# Designing a minibinder against MutT

The target is the bacterial 8-oxo-dGTP pyrophosphatase MutT, of the NUDIX family.

Target sequence: MDVIERNVVRAVVLDQHDCVLLFHTRDPHYPELGTWWELPGGGIEPGETYREAVVRELAEETGIRITAEQVGTPSWRRRATFRYRGHRRINNEVVVLVRLPTAGPEVVGDSRVEFEDEDYFDHRWYPVAEVLASTEQFYPRQLPGLLGPFLAGEEIDEPYEEWS

Starting binder: MSRRSRRRRSAALRAAFETLRRFREERGRRPLSEEEVRRYRDEALAHLARFALENRDDPEFSRKAAFLFRVLGALFESRLSPFFEEEEQ

Backbone model:
């Protein structure tokens, strides 16, 4: 099986009501994984800074438009592996904070219509308080335990995660 | 300020999050009584209050403490909202 290693950004997008944007998703190729809530993000393209990647990925996935200056420094770093679309991926991920000065907007469907509908169920502006206490499944898997420290400004070097 | 000094200033905050980890684990295993939820709340808030006191001279940490007090308050008050709704109406 081919292994694809990627450099990835993930964004904790925090609105004025202390809610973070999460996507409810699944992988139809691996139904045994069930469903989970996932941080927005994606691969960093050649020649792209991590800030540029966040700006691009948010516009593409959500229609939310931000400036590079709204993107925080990458204080949470992680490495994860999982199966995806018949390949093994290894993601070297940086997680950054994006603060919105408003309530989280409705996510625009045009950016999401390029995904298969069965991969993406919905989005939610998820109250941080609920994430911290949640027993649901997340990606990153440790989001309930690490989101609080991350928002408090802690530097996080997360152990290697075998998501799947 | 040295890395060791920063690490010690974070200990109270880490204790608050460890309390939340235990709360989350127990919620996953069984329903918790209101008294048990209040005990977790009081323990987490006590650690957060210690963090705030130990860092009161740093405006950045004061803002973070205020944010975390708001988040933890919302977390635990949503578990207790039925009591407040009856008394406030």
């Amino acid at each position: 099986m081919d292994v694809i290693e990627r450099n990835v950004v993930r964004a904790v997008v925090l609105d004025q009501h202390d809610c973070v944007l999460l996507f409810h998703t699944r992988d139809p190729h691996y139904p045994e994984l069930g469903t989970w809530w996932e941080l927005p993000g994606g691969g960093i393209e050649p020649g792209e800074t991590y800030r540029e990647a966040v700006v691009r990925e948010l516009a593409e996935e959500t229609g939310i438009r931000i400036t590079a200056e709204q993107v925080g420094t990458p204080s949470w770093r992680r490495r994860a592996t999982f199966r995806y679309r018949g390949h093994r991926r290894i993601n070297n991920e940086v997680v950054v904070l994006v603060r919105l000065p408003t309530a989280g907007p409705e996510v625009v469907g045009d950016s999401r219509v390029e995904f298969e509908d069965e991969d993406y169920f919905d989005h939610r502006w998820y109250p941080v308080a609920e994430v911290l206490a949640s027993t649901e499944q997340f990606y990153p898997r440790q989001l309930p335990g690490l989101l609080g420290p991350f928002l408090a400004g802690e530097e996080i070097d997360e152990p290697y995660e075998e998501w799947s | 300020m040295s890395r060791r000094s920063r690490r010690r200033r974070s200990a109270a905050l880490r204790a608050a999050f460890e309390t939340l980890r235990r709360f989350r684990e127990e919620r996953g295993r069984r329903p918790l009584s209101e008294e048990e939820v209040r005990r977790y709340r009081d323990e987490a808030l006590a650690h957060l209050a210690r963090f705030a006191l130990e860092n009161r001279d740093d405006p950045e940490f004061s803002r973070k403490a205020a944010f975390l007090f708001r988040v933890l308050g919302a977390l635990f008050e949503s578990r207790l909202s039925p009591f407040f709704e009856e008394e406030e109406q």

All structures and effects on binding described here are computed, not measured.

## Contacts around target L151 and P144

The first mutant is F67→L. F67, on binder helix 4, rests against target D18 and L151. The substitution is expected to reduce affinity greatly. Leucine keeps L151 but loses D18, and the binder shifts, bringing its R63 near the like-charged target R99. In this setting, the smaller side chain may seat the helix less well.

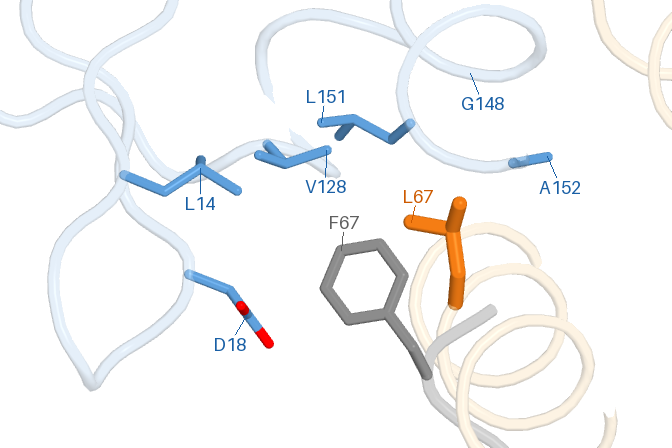
F67→L near target D18 and L151, with the old side chain gray, the new one orange and target residues blue. Here and below, any dashes link polar atoms that lie close in one sampled model; the discussion ignores those that don't recur across predictions.

R24→P replaces a helix 2 arginine that hydrogen-bonds to the backbone of target L132 and P144 and lies against A133, S134 and P144. The mutant ranks far lower. No reliable binding mode emerges, plausibly because proline cannot donate those hydrogen bonds and also tends to break helices.

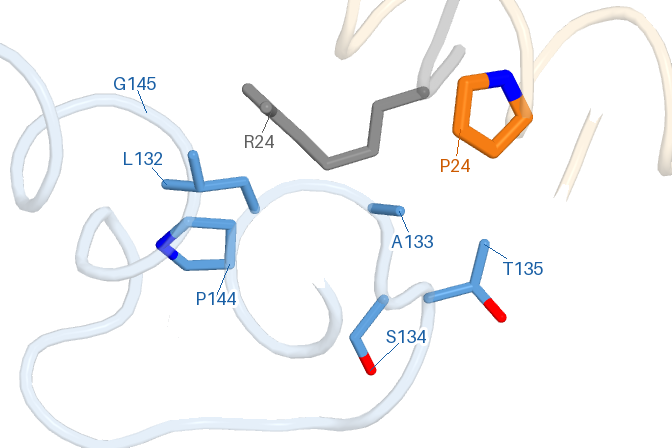
R24→P beside target L132, A133, S134 and P144.

L53→A/F67→L pairs a helix 3 position that has no lasting target contact with the ring that meets target D18 and L151. The pair is predicted to be deleterious. Binder L67 again touches only target L151, and binder K64 loses its hydrogen bond to the backbone of target A152. These losses may outweigh new packing elsewhere. The starting sequence remains the working design.

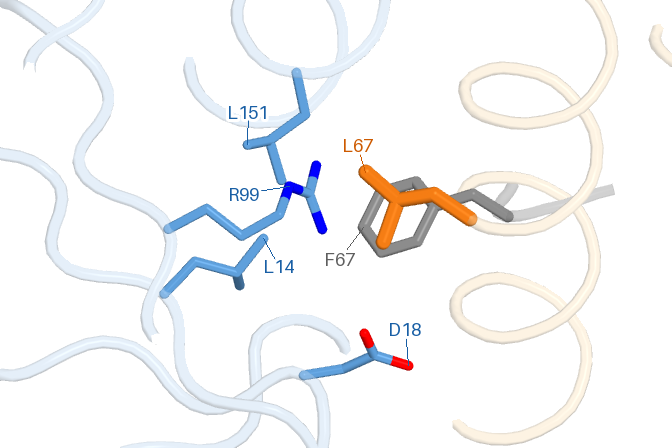
F67→L among target L14, D18, R99 and L151.

## Packing against the target helices

In F17→L/F61→G/R79→A, only F17 on helix 2 starts with steady target contacts, at G148 and P149. This mutant is expected to enhance affinity and becomes the working design. Binder L17 meets target P149, A152 and E154, and binder R9 gains a salt bridge to E154, although R24 loses its hydrogen bond to target P144. Leucine may fit this patch better than a flat ring, but no single substitution can be credited.

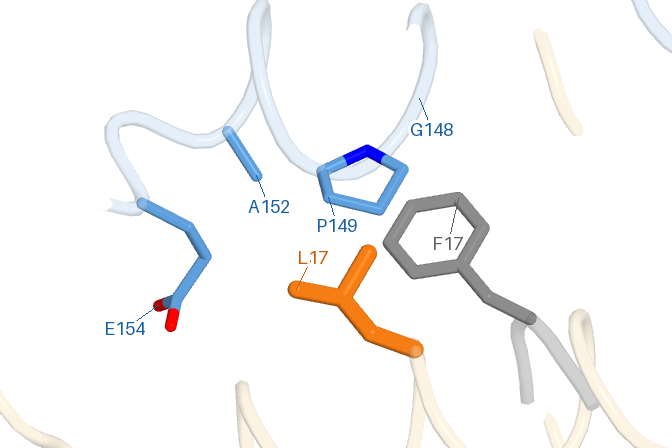
F17→L near target G148, P149, A152 and E154.

V71→R/A74→M/L75→S alters one face of helix 4, where V71 touches target V128, A74 grazes target A129, and L75 covers target L132 and A133. The combination is predicted to be strongly deleterious. The binder can no longer be placed with confidence. Charged and polar side chains probably suit this nonpolar surface poorly, and methionine may crowd it.

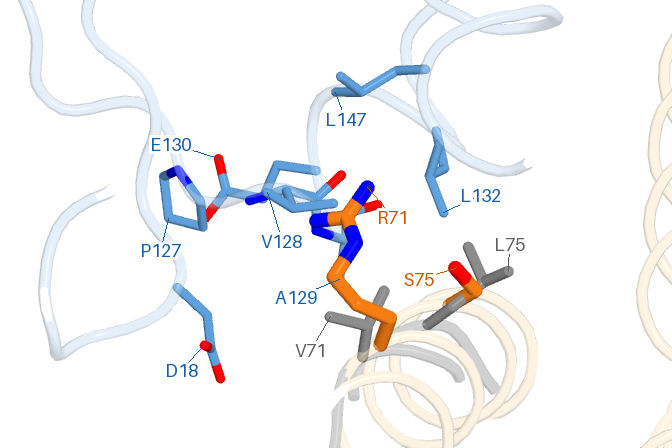
V71→R/L75→S laid onto the earlier pose, near target V128, A129 and L132.

R24→Y/F67→Y/L75→F changes the binder's hydrogen-bond donor to target L132, its ring against target L14, D18 and L151, and its leucine over target L132 and A133. A large reduction in affinity is expected. Without a dependable pose the cause is uncertain, though tyrosine may miss arginine's backbone bond and the added bulk may fit badly.

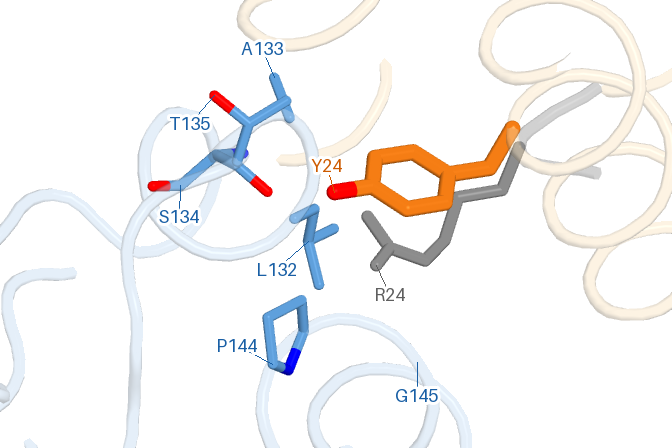
R24→Y overlaid on the earlier pose, beside target L132 and P144.

## The periphery and the contact with target A152

D57→N removes a charge from a binder loop with no stable target contact. It is predicted to be neutral and is not carried forward. Asparagine makes no steady contact either, which likely explains the indifference.

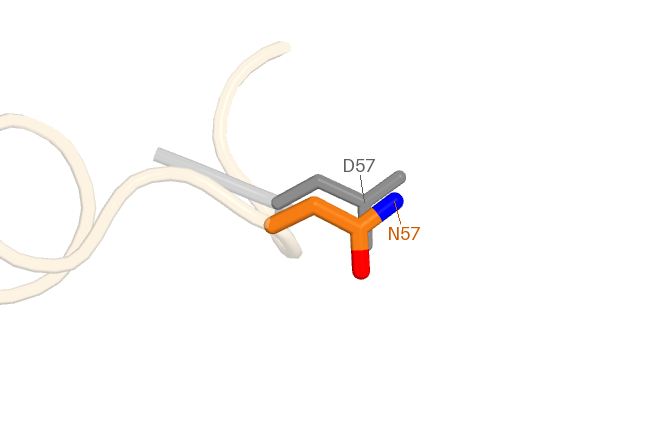
D57→N, with no target residue close enough to draw.

In R27→S/S81→R, R27 on helix 2 only brushes target A133, while S81 on helix 4 has no regular partner. The mutant ranks higher, and both substitutions join the working design. Neither new residue holds a target contact. Binder R24 regains its hydrogen bond to target P144, while binder R9 loses its salt bridge, so the benefit may be indirect.

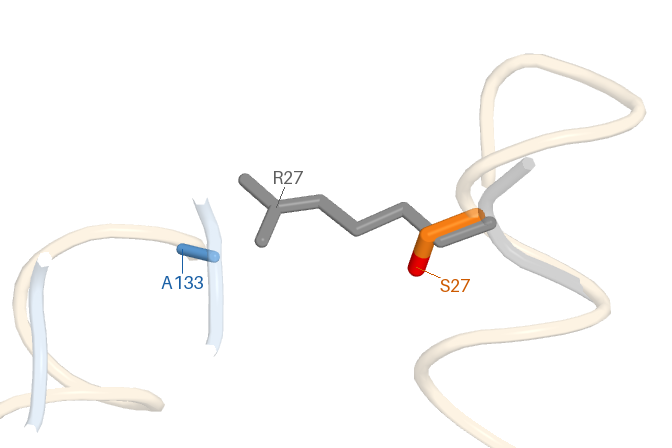
R27→S beside target A133.

K64→N shortens a helix 4 residue that leans on target A152 and hydrogen-bonds to its backbone. Affinity is expected to fall sharply. Asparagine keeps both interactions, so the local contacts do not explain the result. Binder L17 does lose target A152 and E154, and binder R24 its bond to target P144, suggesting a disturbance that reaches helix 2.

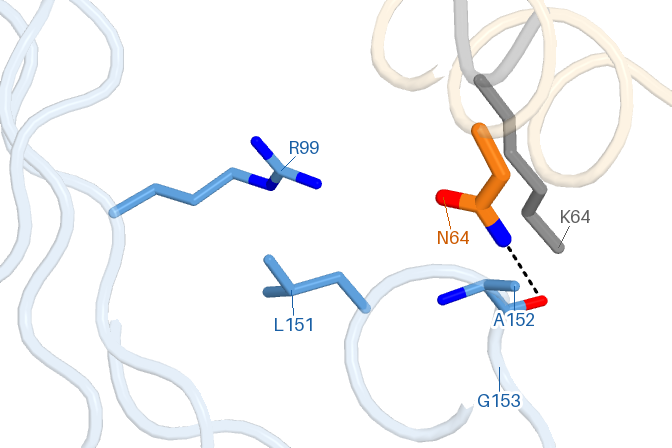
K64→N near target R99, L151, A152 and G153.

## The patches at target L132 and D18

M1→I/L20→K/L75→G changes the binder's noncontacting first residue, its L20 at the edge of target L132, and its L75 against target L132 and A133. It ranks far below the working design. No trustworthy pose is found. Glycine removes a packing side chain and lysine puts charge near a nonpolar surface, and either could be responsible.

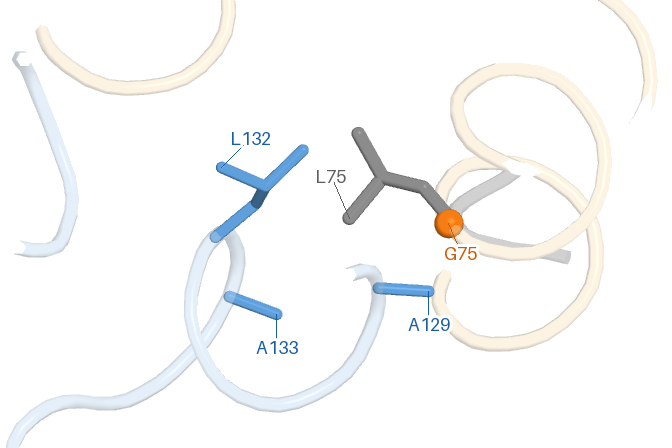
L75→G laid onto the earlier pose, facing target A129, L132 and A133.

R70→E/A74→N/L75→M involves binder R70's salt bridge to target D18, along with the helix 4 contacts to target A129, L132 and A133. The prediction is strongly deleterious. The binder's placement becomes uncertain. Repulsion between the new glutamate and target D18 is a reasonable suspect, though the other substitutions may contribute.

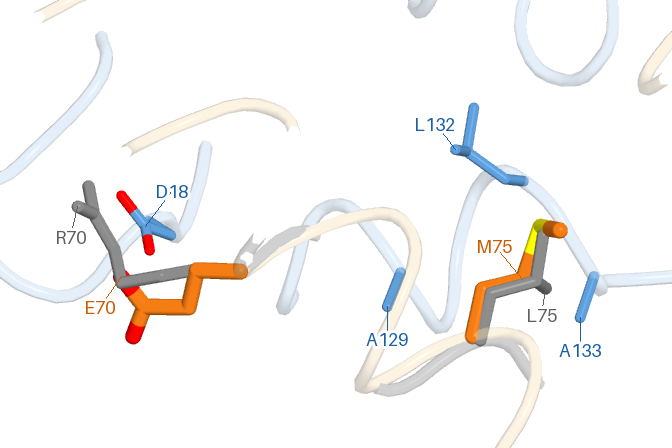
R70→E/L75→M overlaid on the earlier pose, near target D18, L132 and A133.

In R7→E/L75→I/S78→A, binder R7 and S78 lack steady partners, while L75 sits on target L132 and A133. This mutant is expected to reduce affinity substantially. The pose shifts: I75 meets target L132 and G148, A78 takes over leucine's former contacts, and the hydrogen bonds to target P144 and A152 disappear. Isoleucine branches close to the backbone and may push the helix into a poorer position.

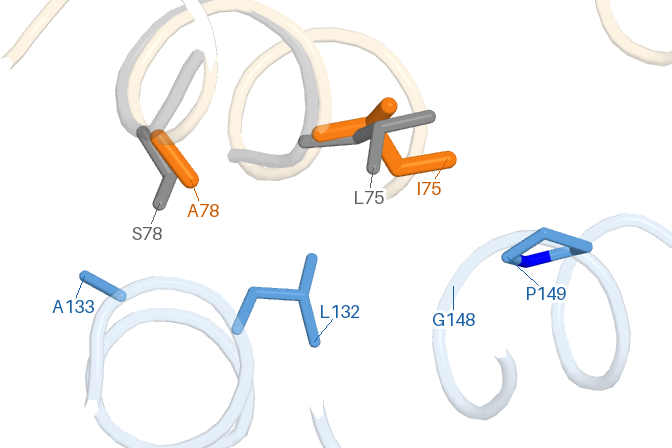
L75→I/S78→A near target L132, A133 and G148, with the old binder laid onto the new pose.

M1→L/R24→W/R70→E replaces the binder's first residue, which has no steady contact, and the arginines that bond to the target backbone at L132 and P144 and to target D18. It ranks much lower. The binder adopts a different pose in which none of the new residues steadily engages the target, probably because both polar anchors are gone.

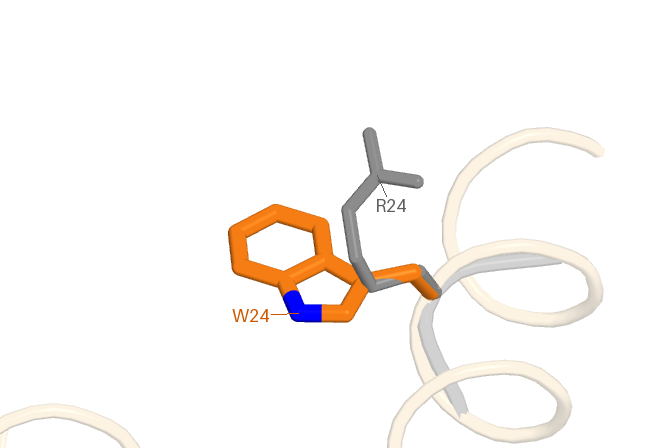
R24→W with the old binder laid onto the new pose and no target residue near enough to draw.

F67→L is now made in the working design, where the ring contacts target L14, D18 and L151. It is predicted to be beneficial and is kept. Leucine retains all of these partners, whereas in the starting background it loses D18. The intervening substitutions may seat the helix so that a smaller side chain suffices, although unchanged contacts do not explain the gain.

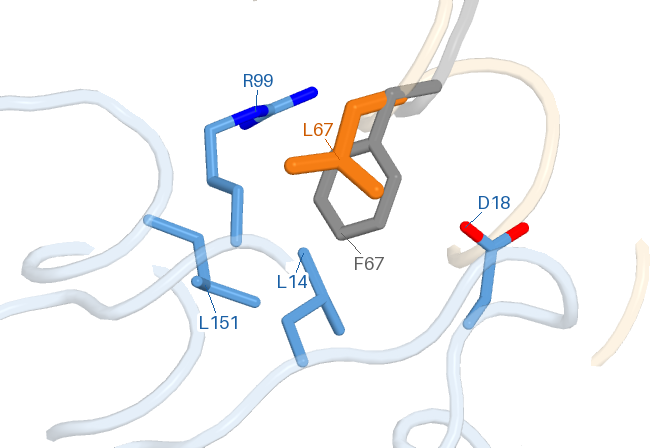
F67→L beside target L14, D18, R99 and L151.

In R21→A/A74→Q/L75→V, binder R21 has no steady partner, A74 skims target A129, and L75 lies on target L132 and A133. The mutant ranks lower. Q74 now packs against target A129, while V75 touches target A129 and L132 but misses A133. Valine's shorter reach may account for the decline.

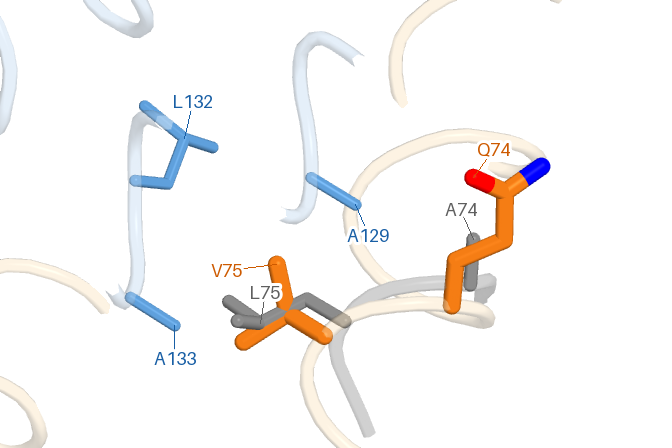
A74→Q/L75→V near target A129, L132 and A133.

## The interface as a whole

The best design carries F17→L/R27→S/F61→G/F67→L/R79→A/S81→R. It ranks far higher than the start, and its interface is predicted with confidence.

Final binder: MSRRSRRRRSAALRAALETLRRFREESGRRPLSEEEVRRYRDEALAHLARFALENRDDPEGSRKAALLFRVLGALFESALRPFFEEEEQ

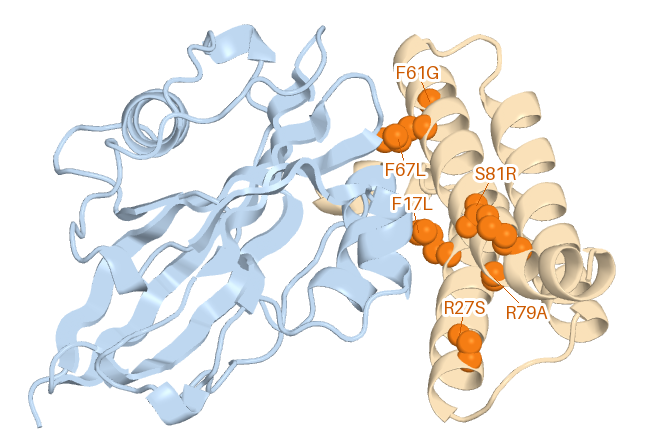
The final complex, with the target pale blue, the binder pale orange and side chains that differ from the start as orange spheres.

The predictions favor medium-sized aliphatic side chains on binder helices 2 and 4: L17 against target P149, A152 and E154; L67 against target L14, D18 and L151; V71 against target V128; and L75 against target L132 and A133. Leucine at 67 depends on context, and is favored only in the background where it keeps the ring's contacts. Around this core, the predictions favor long, basic binder residues: R24 to hydrogen-bond with the target backbone at L132 and P144, R70 to pair with target D18, and K64 beside target A152.

They argue against proline at binder position 24 and asparagine at 64. Less certainly, since the evidence comes from combined substitutions, they disfavor aromatics at 24, an acid at 70, and positive charge at 20 or 71. Every mutant that replaces binder L75 ranks lower, always alongside other changes, so leucine remains the best-supported choice there.